Interviewer: The target is a 2Fe-2S ferredoxin-type domain-containing protein: MASHKVTLRLSQGIQVPFHSELHSCLLEALEDSRIPAEYQCREGYCGSCRVTLLKGKVGYKQHPLAFIQQGEILPCCCHPLSDIEIA

The starting design is a 68-residue minibinder: SDFERMIIVYKMHESMYKDGKFKSKESYKKNVRLNAEYAYELIKKSKSKDKISELKTIELIIKEIKNQ

Predicted complex (target, then binder):
Amino acid sequence: MASHKVTLRLSQGIQVPFHSELHSCLLEALEDSRIPAEYQCREGYCGSCRVTLLKGKVGYKQHPLAFIQQGEILPCCCHPLSDIEIA
Amino acid sequence: SDFERMIIVYKMHESMYKDGKFKSKESYKKNVRLNAEYAYELIKKSKSKDKISELKTIELIIKEIKNQ
């Protein structure tokens, strides 16, 4: 069981909690805190949910099919491995 | 391969678009374009034996999506 703080750079640094027992991915934590987030597939193949990872680390249970650049993550299919900051 | 991965991604986008699952045509076009551009850069750096043919095909996908 892991808990992490997710800092939203573009929302004035608001912090959103992530709890591994409650959230299967970052997107679910954002939704639980009512943060608007873009997505289409929720499965990691389209990339609509891309955000920038400014600090920290994330993991994926399965490597996503969508192509991402260095520094990008897919909230719909990743999970924090530490406190993170995203934009 | 990154090329095979891009073809799968492209076909999944087409299927999603056909099923009305994108918010707009612009969202569909943007996501196909970004995936194709990122795949292009990865393949350009690769040692694939079919690099020239693969890059040409990806360029055509990008051109086609622009024209929609």
């Amino acid at each position: 069981m892991a808990s992490h703080k997710v800092t939203l750079r573009l929302s004035q640094g608001i912090q959103v909690p992530f709890h591994s027992e409650l959230h299967s991915c970052l997107l679910e934590a954002l939704e639980d805190s009512r943060i608007p987030a873009e997505y289409q597939c929720r499965e990691g193949y389209c990339g609509s949910c891309r955000v920038t990872l400014l600090k920290g680390k994330v993991g994926y249970k399965q490597h996503p099919l969508a192509f991402i650049q260095q520094g990008e993550i897919l909230p719909c299919c990743c999970h924090p491995l530490s406190d993170i900051e995203i934009a | 391969s990154d090329f095979e991965r891009m073809i799968i991604v492209y076909k999944m986008h087409e299927s999603m678009y056909k099923d009305g699952k994108f918010k707009s045509k612009e969202s569909y076009k943007k996501n196909v374009r970004l995936n194709a551009e990122y795949a292009y850069e990865l393949i350009k750096k690769s040692k694939s034996k079919d690099k020239i043919s693969e890059l040409k095909t990806i360029e055509l996908i990008i051109k086609e999506i622009k024209n929609q």

Where do they meet?

Designer: Two binder helices and their connecting loop cover target loops spanning E38 to R50 and P64 to E72. All structures and effects here come from comparing computed models, not from measurements. Each variant is built on the baseline, the best design so far.

Interviewer: What does N31H do? Binder N31 hydrogen-bonds to target S48.

Designer: Predicted binding is sharply reduced, and the binder cannot be placed reliably. A histidine ring may be too bulky for this close polar contact.

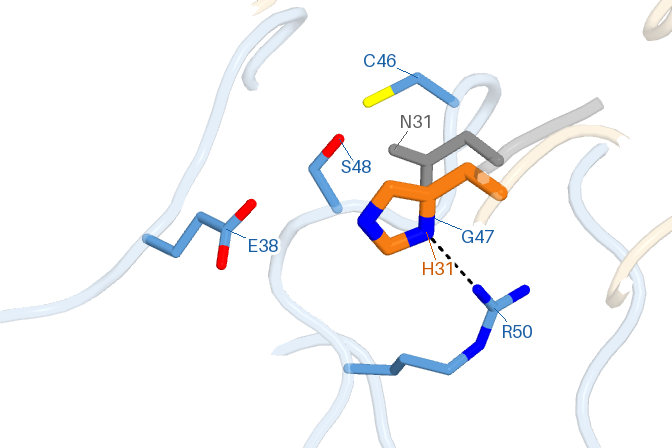
N31H near target C46, G47 and S48, with the old side chain gray, the new one orange and target residues blue. In every panel, a dashed line is a polar contact in that particular model; some don't hold up in repeat predictions, and the text doesn't count them.

Interviewer: And R5Q/S27K? R5 bonds to the target backbone from P64 to A66, while S27 grazes target Q40 and S48.

Designer: Predicted affinity rises, making this the baseline. Q5 keeps a backbone bond to target L65 and contact with F67, K27 only brushes Q40, and binder L34 now meets target R50. These contacts don't clearly explain the gain.

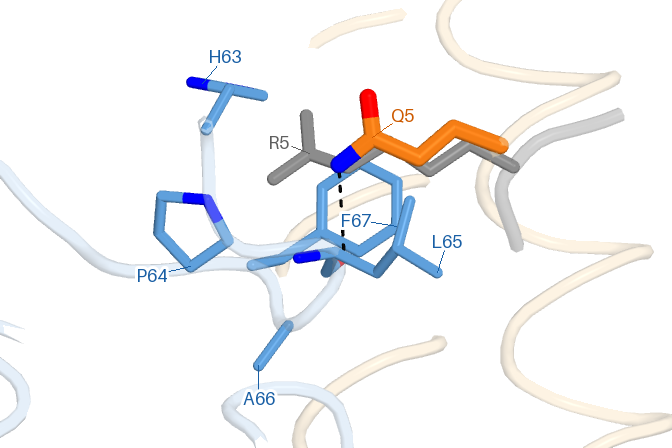
R5Q beside target P64, L65, A66 and F67.

Interviewer: What about M16L/Y38R/A39F? M16 lies against target C41, Y45 and C46. Y38 covers target F67 to Q69 and bonds to E72, and A39 touches F67.

Designer: It scores far below the baseline, with no dependable binding geometry. Phenylalanine might crowd target F67, but the three changes can't be separated.

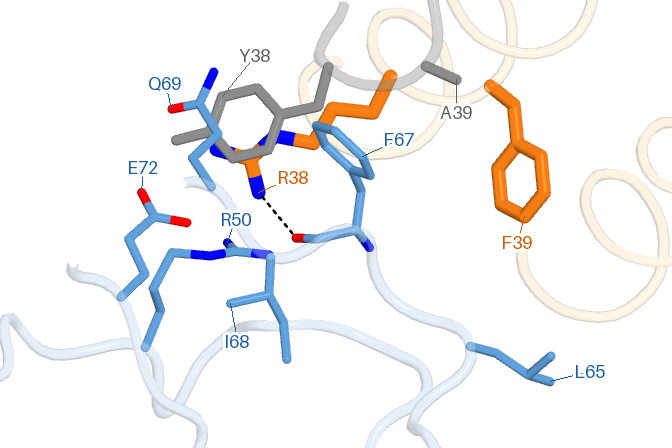
Y38R and A39F near target F67, Q69 and E72.

Interviewer: Take Q5K/H13Y/Y38F. Q5 bonds to target L65, H13 rests on target C46, and Y38 bonds to target E72.

Designer: The predicted effect is strongly negative, leaving the docking uncertain. Phenylalanine lacks the hydroxyl for that E72 bond, though either other change could also be responsible.

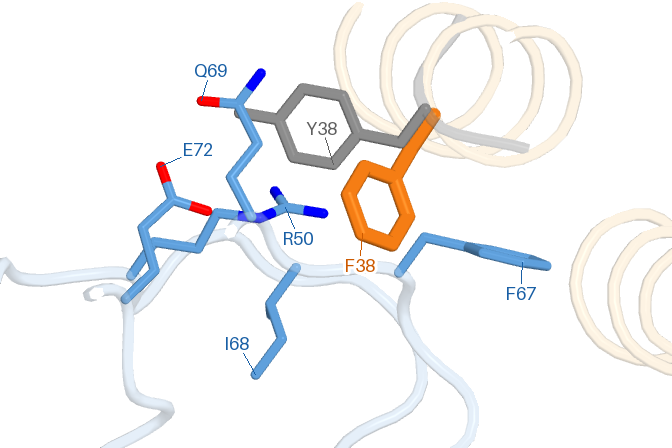
Y38F, overlaid on the earlier design's pose, near target F67 and E72.

Interviewer: How does M12Q/A39L fare? M12 sits on target Y45, and A39 on target F67.

Designer: This is expected to be a much weaker binder, and no trustworthy complex emerges. Both variants that enlarge A39 fare badly, suggesting limited room, although neither isolates that change.

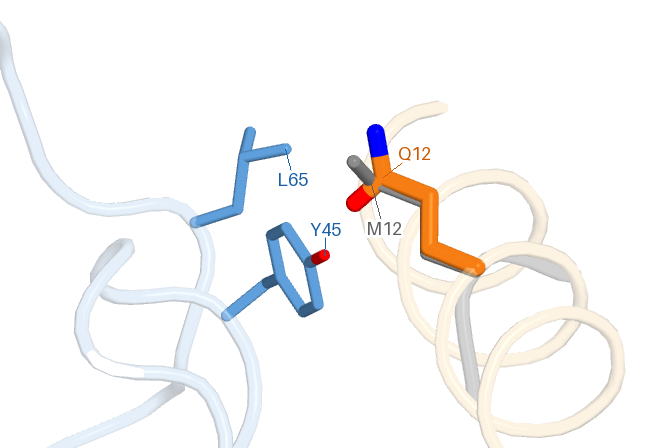
M12Q, overlaid on the earlier design's pose, near target Y45 and L65.

Interviewer: And M12R alone, at that same contact with target Y45?

Designer: Predicted binding is improved, so it joins the baseline. R12 still lies against Y45 and adds a salt bridge to target E43. Arginine's long stem probably stands in for methionine while its charged tip reaches the acid.

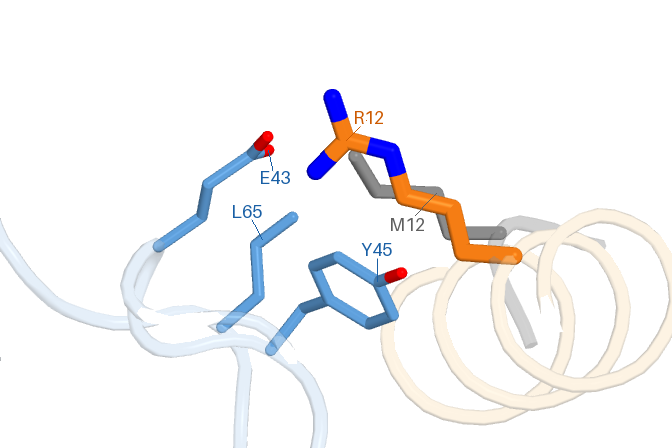
M12R beside target E43, Y45 and L65.

Interviewer: What happens with K27E/Y38F? K27 now forms a salt bridge with target E38, and binder Y38 still bonds to target E72.

Designer: Predicted affinity falls steeply, and the binder's placement is unresolved. Plausibly, glutamate repels target E38 while phenylalanine gives up the E72 bond.

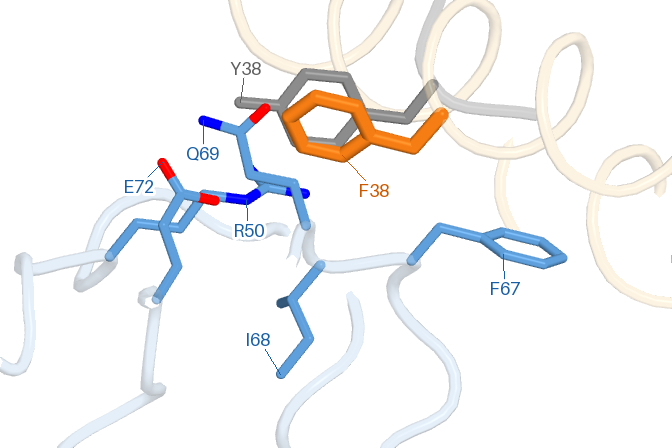
Y38F near target F67, Q69 and E72.

Interviewer: Consider H13S/Y38R. H13 touches target Y45 and C46, and Y38 lies along target F67 to Q69 and E72.

Designer: The variant scores below the baseline. R38 pairs with target E72 and bonds to the F67 backbone, but approaches the positive R50. S13 hardly reaches the target, and binder R12 loses its salt bridge. Those losses and the repulsion may outweigh the new bonds.

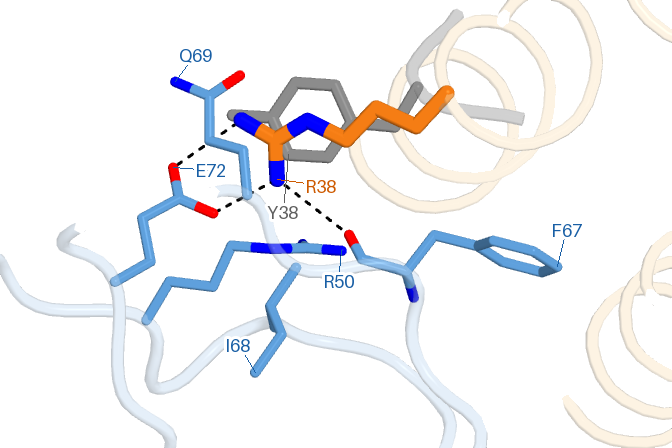
Y38R among target R50, F67 and E72.

Interviewer: And H13S/F22Y/Y38R? That repeats the pair and also changes loop residue F22, which rests on target Q40.

Designer: This scores above the baseline, and all three changes carry forward. Y22 stays on target Q40, while R38 makes the bonds just described plus one to target Q69. F22Y is the sole difference from the previous variant, so it helps in this setting, though its own contacts don't show why.

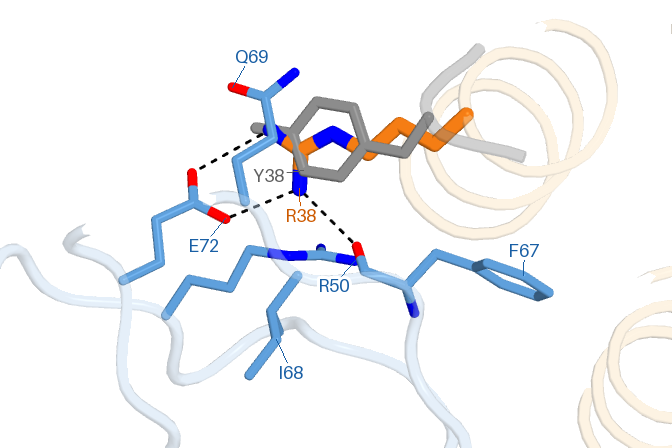
Y38R with target R50, F67, Q69 and E72.

Interviewer: What of S13V/K27Y? S13 skims target Y45, and K27 pairs with target E38.

Designer: Predicted binding is reduced. V13 nestles against target Y45 and C46, but Y27 offers E38 a hydrogen bond in place of a salt bridge. Binder K23 and R38 also lose backbone bonds. The added packing seems not to repay these polar losses.

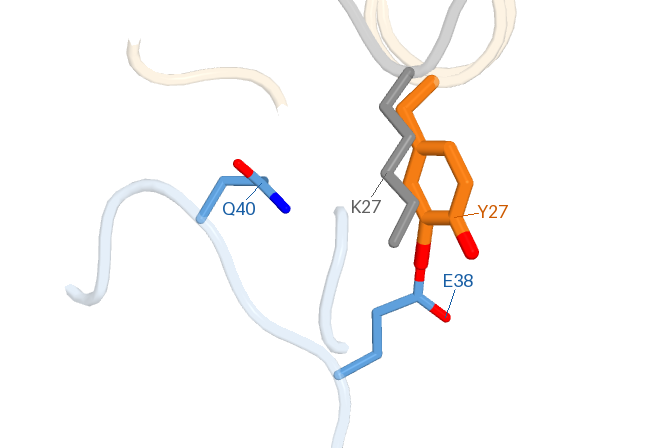
K27Y near target E38 and Q40.

Interviewer: How about E14L/N31D? E14 has no lasting target contact, and N31 bonds to target S48.

Designer: The predicted effect is positive, and this becomes the baseline. D31 keeps the S48 bond and adds contact with target C46. Unlike histidine, aspartate preserves asparagine's size, which may suit this spot. L14 still makes no steady contact, but it could help through the helix, so the credit can't be assigned.

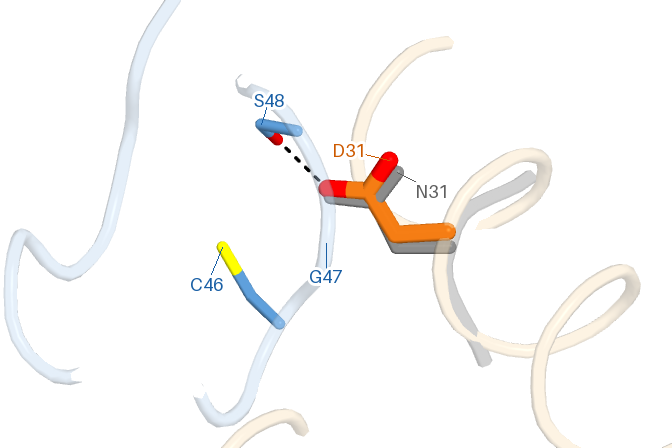
N31D beside target C46, G47 and S48.

Interviewer: And D2T/L34I/R38K? D2 brushes target F67, L34 leans on target R50, and R38 bonds to target F67, Q69 and E72.

Designer: Predicted binding is essentially unchanged, so the baseline stays. T2 settles against F67, I34 draws back from R50, and K38 keeps the Q69 and E72 bonds but not the backbone one. Small gains and losses may cancel.

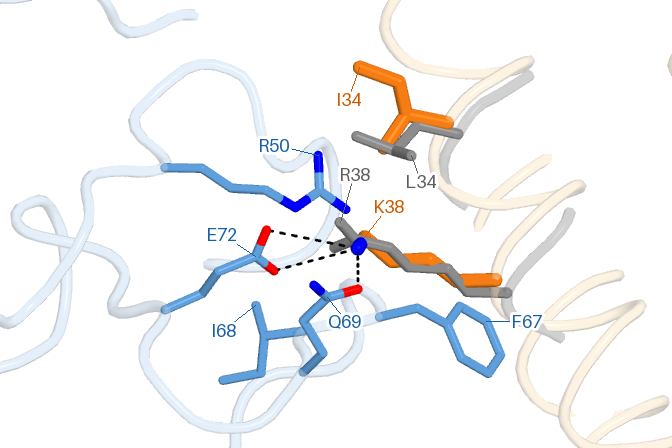
R38K and L34I near target R50, F67, Q69 and E72.

Interviewer: What does K21E/N35R do? The K21 backbone bonds to target Q40. N35 bonds to target R50 and the backbones of C46 and F67.

Designer: Predicted affinity falls a long way, with no convincing arrangement of the partners. N35 bridges both target stretches, and arginine is probably too long there and unwelcome beside R50. K21E could contribute too.

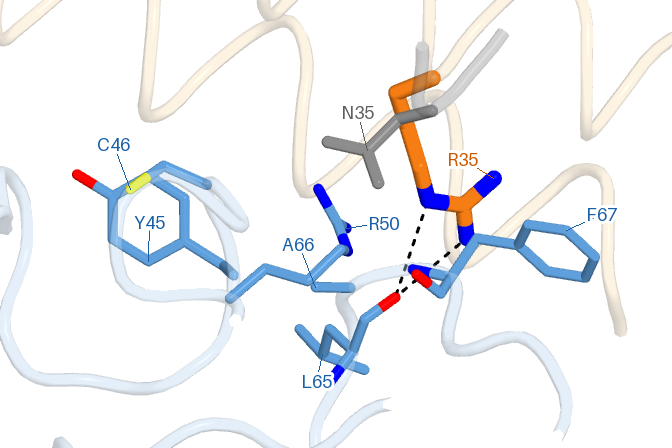
N35R among target C46, R50 and F67.

Interviewer: And K21L alone, at that backbone bond to target Q40?

Designer: It scores level with the baseline and isn't kept. L21 makes the same bond, as one might expect when the main chain supplies it.

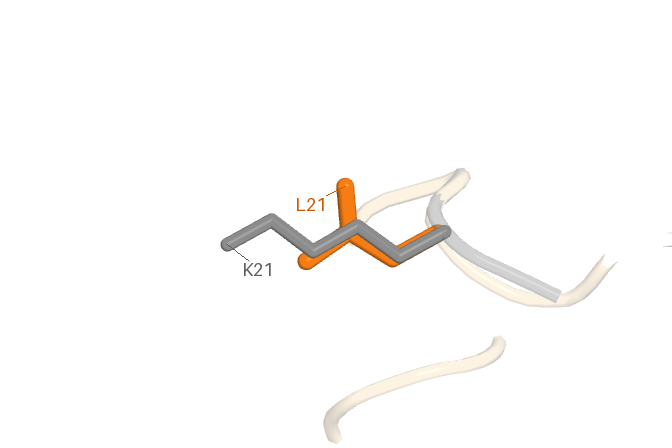
K21L, with no target residue close enough to be drawn.

Interviewer: What about V9Y? V9 sits against target L65.

Designer: It is expected to be a far weaker binder, and its position on the target is in doubt. Tyrosine likely overfills a space that suits compact valine.

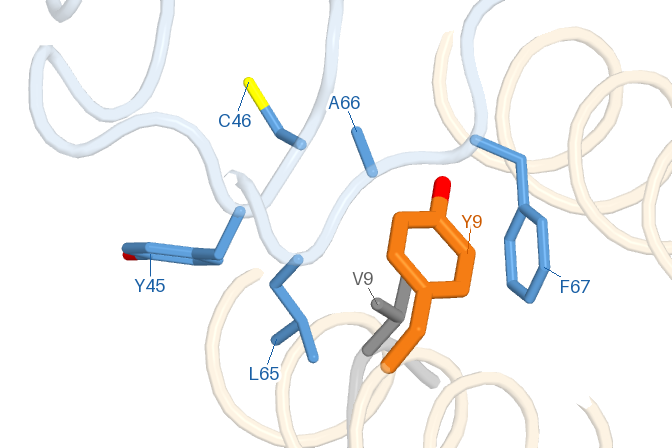
V9Y near target Y45, L65 and F67.

Interviewer: And K21N/A39G/L42F? K21 has its backbone bond to target Q40, while A39 and L42 both touch target F67.

Designer: The predicted effect is negative. F42 still meets F67, but G39 scarcely does, and N21 only grazes Q40. Binder N35 also loses its packing against F67, and R38 its bond to that backbone. Glycine may loosen the helix, or the larger ring may shift the fit.

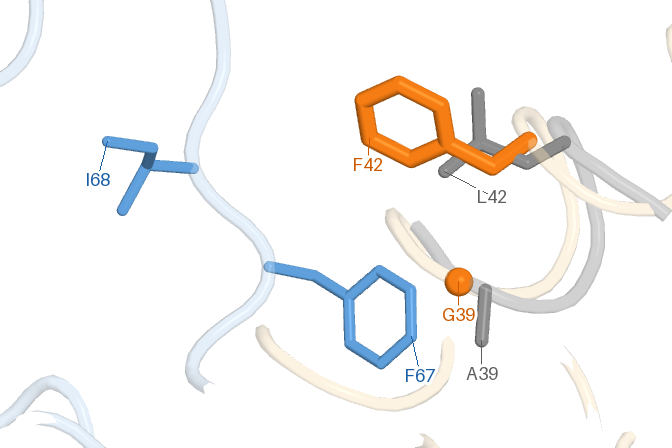
L42F and A39G beside target F67 and I68.

Interviewer: Which design comes out best overall?

Designer: The one carrying R5Q/M12R/H13S/E14L/F22Y/S27K/N31D/Y38R. Its predicted binding is greatly improved over the start, with a confidently modelled interface: SDFEQMIIVYKRSLSMYKDGKYKSKEKYKKDVRLNAERAYELIKKSKSKDKISELKTIELIIKEIKNQ

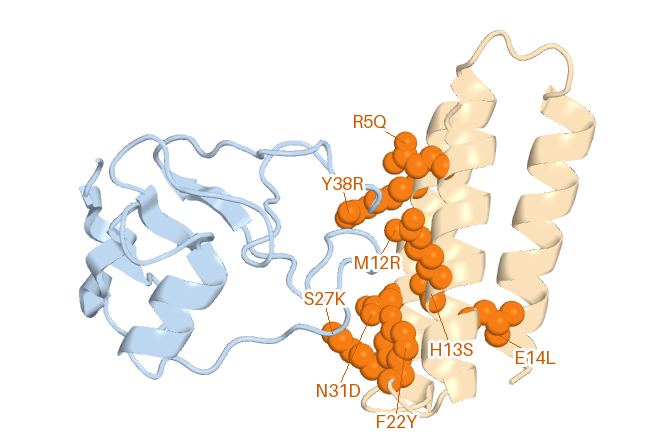
The final complex, with the target pale blue, the binder pale orange and side chains that differ from the start as orange spheres.

Interviewer: So what does this target want from a binder?

Designer: The predictions favor a snug, mostly nonpolar surface against target L65 and F67, built from binder Q5, M6, V9, A39 and L42. At the centre, they favor short polar side chains, with N35 linking the two target stretches and D31 bonding to target S48.

Around these, long side chains suit the site. Binder R12 and M16 cover target Y45, although R12's salt bridge is absent from the final model. Positive charges at binder positions 27 and 38 pair with target E38 and E72, respectively. The binder loop holds target Q40 through the backbones of K21 and K23 and the ring at 22, preferably tyrosine.

The clearest things to avoid are tyrosine at binder position 9 and histidine at 31. With less certainty, since they appear only alongside other changes, the predictions also disfavor enlarging or shrinking A39, arginine at 35, phenylalanine at 38 and losing the positive charge at 27.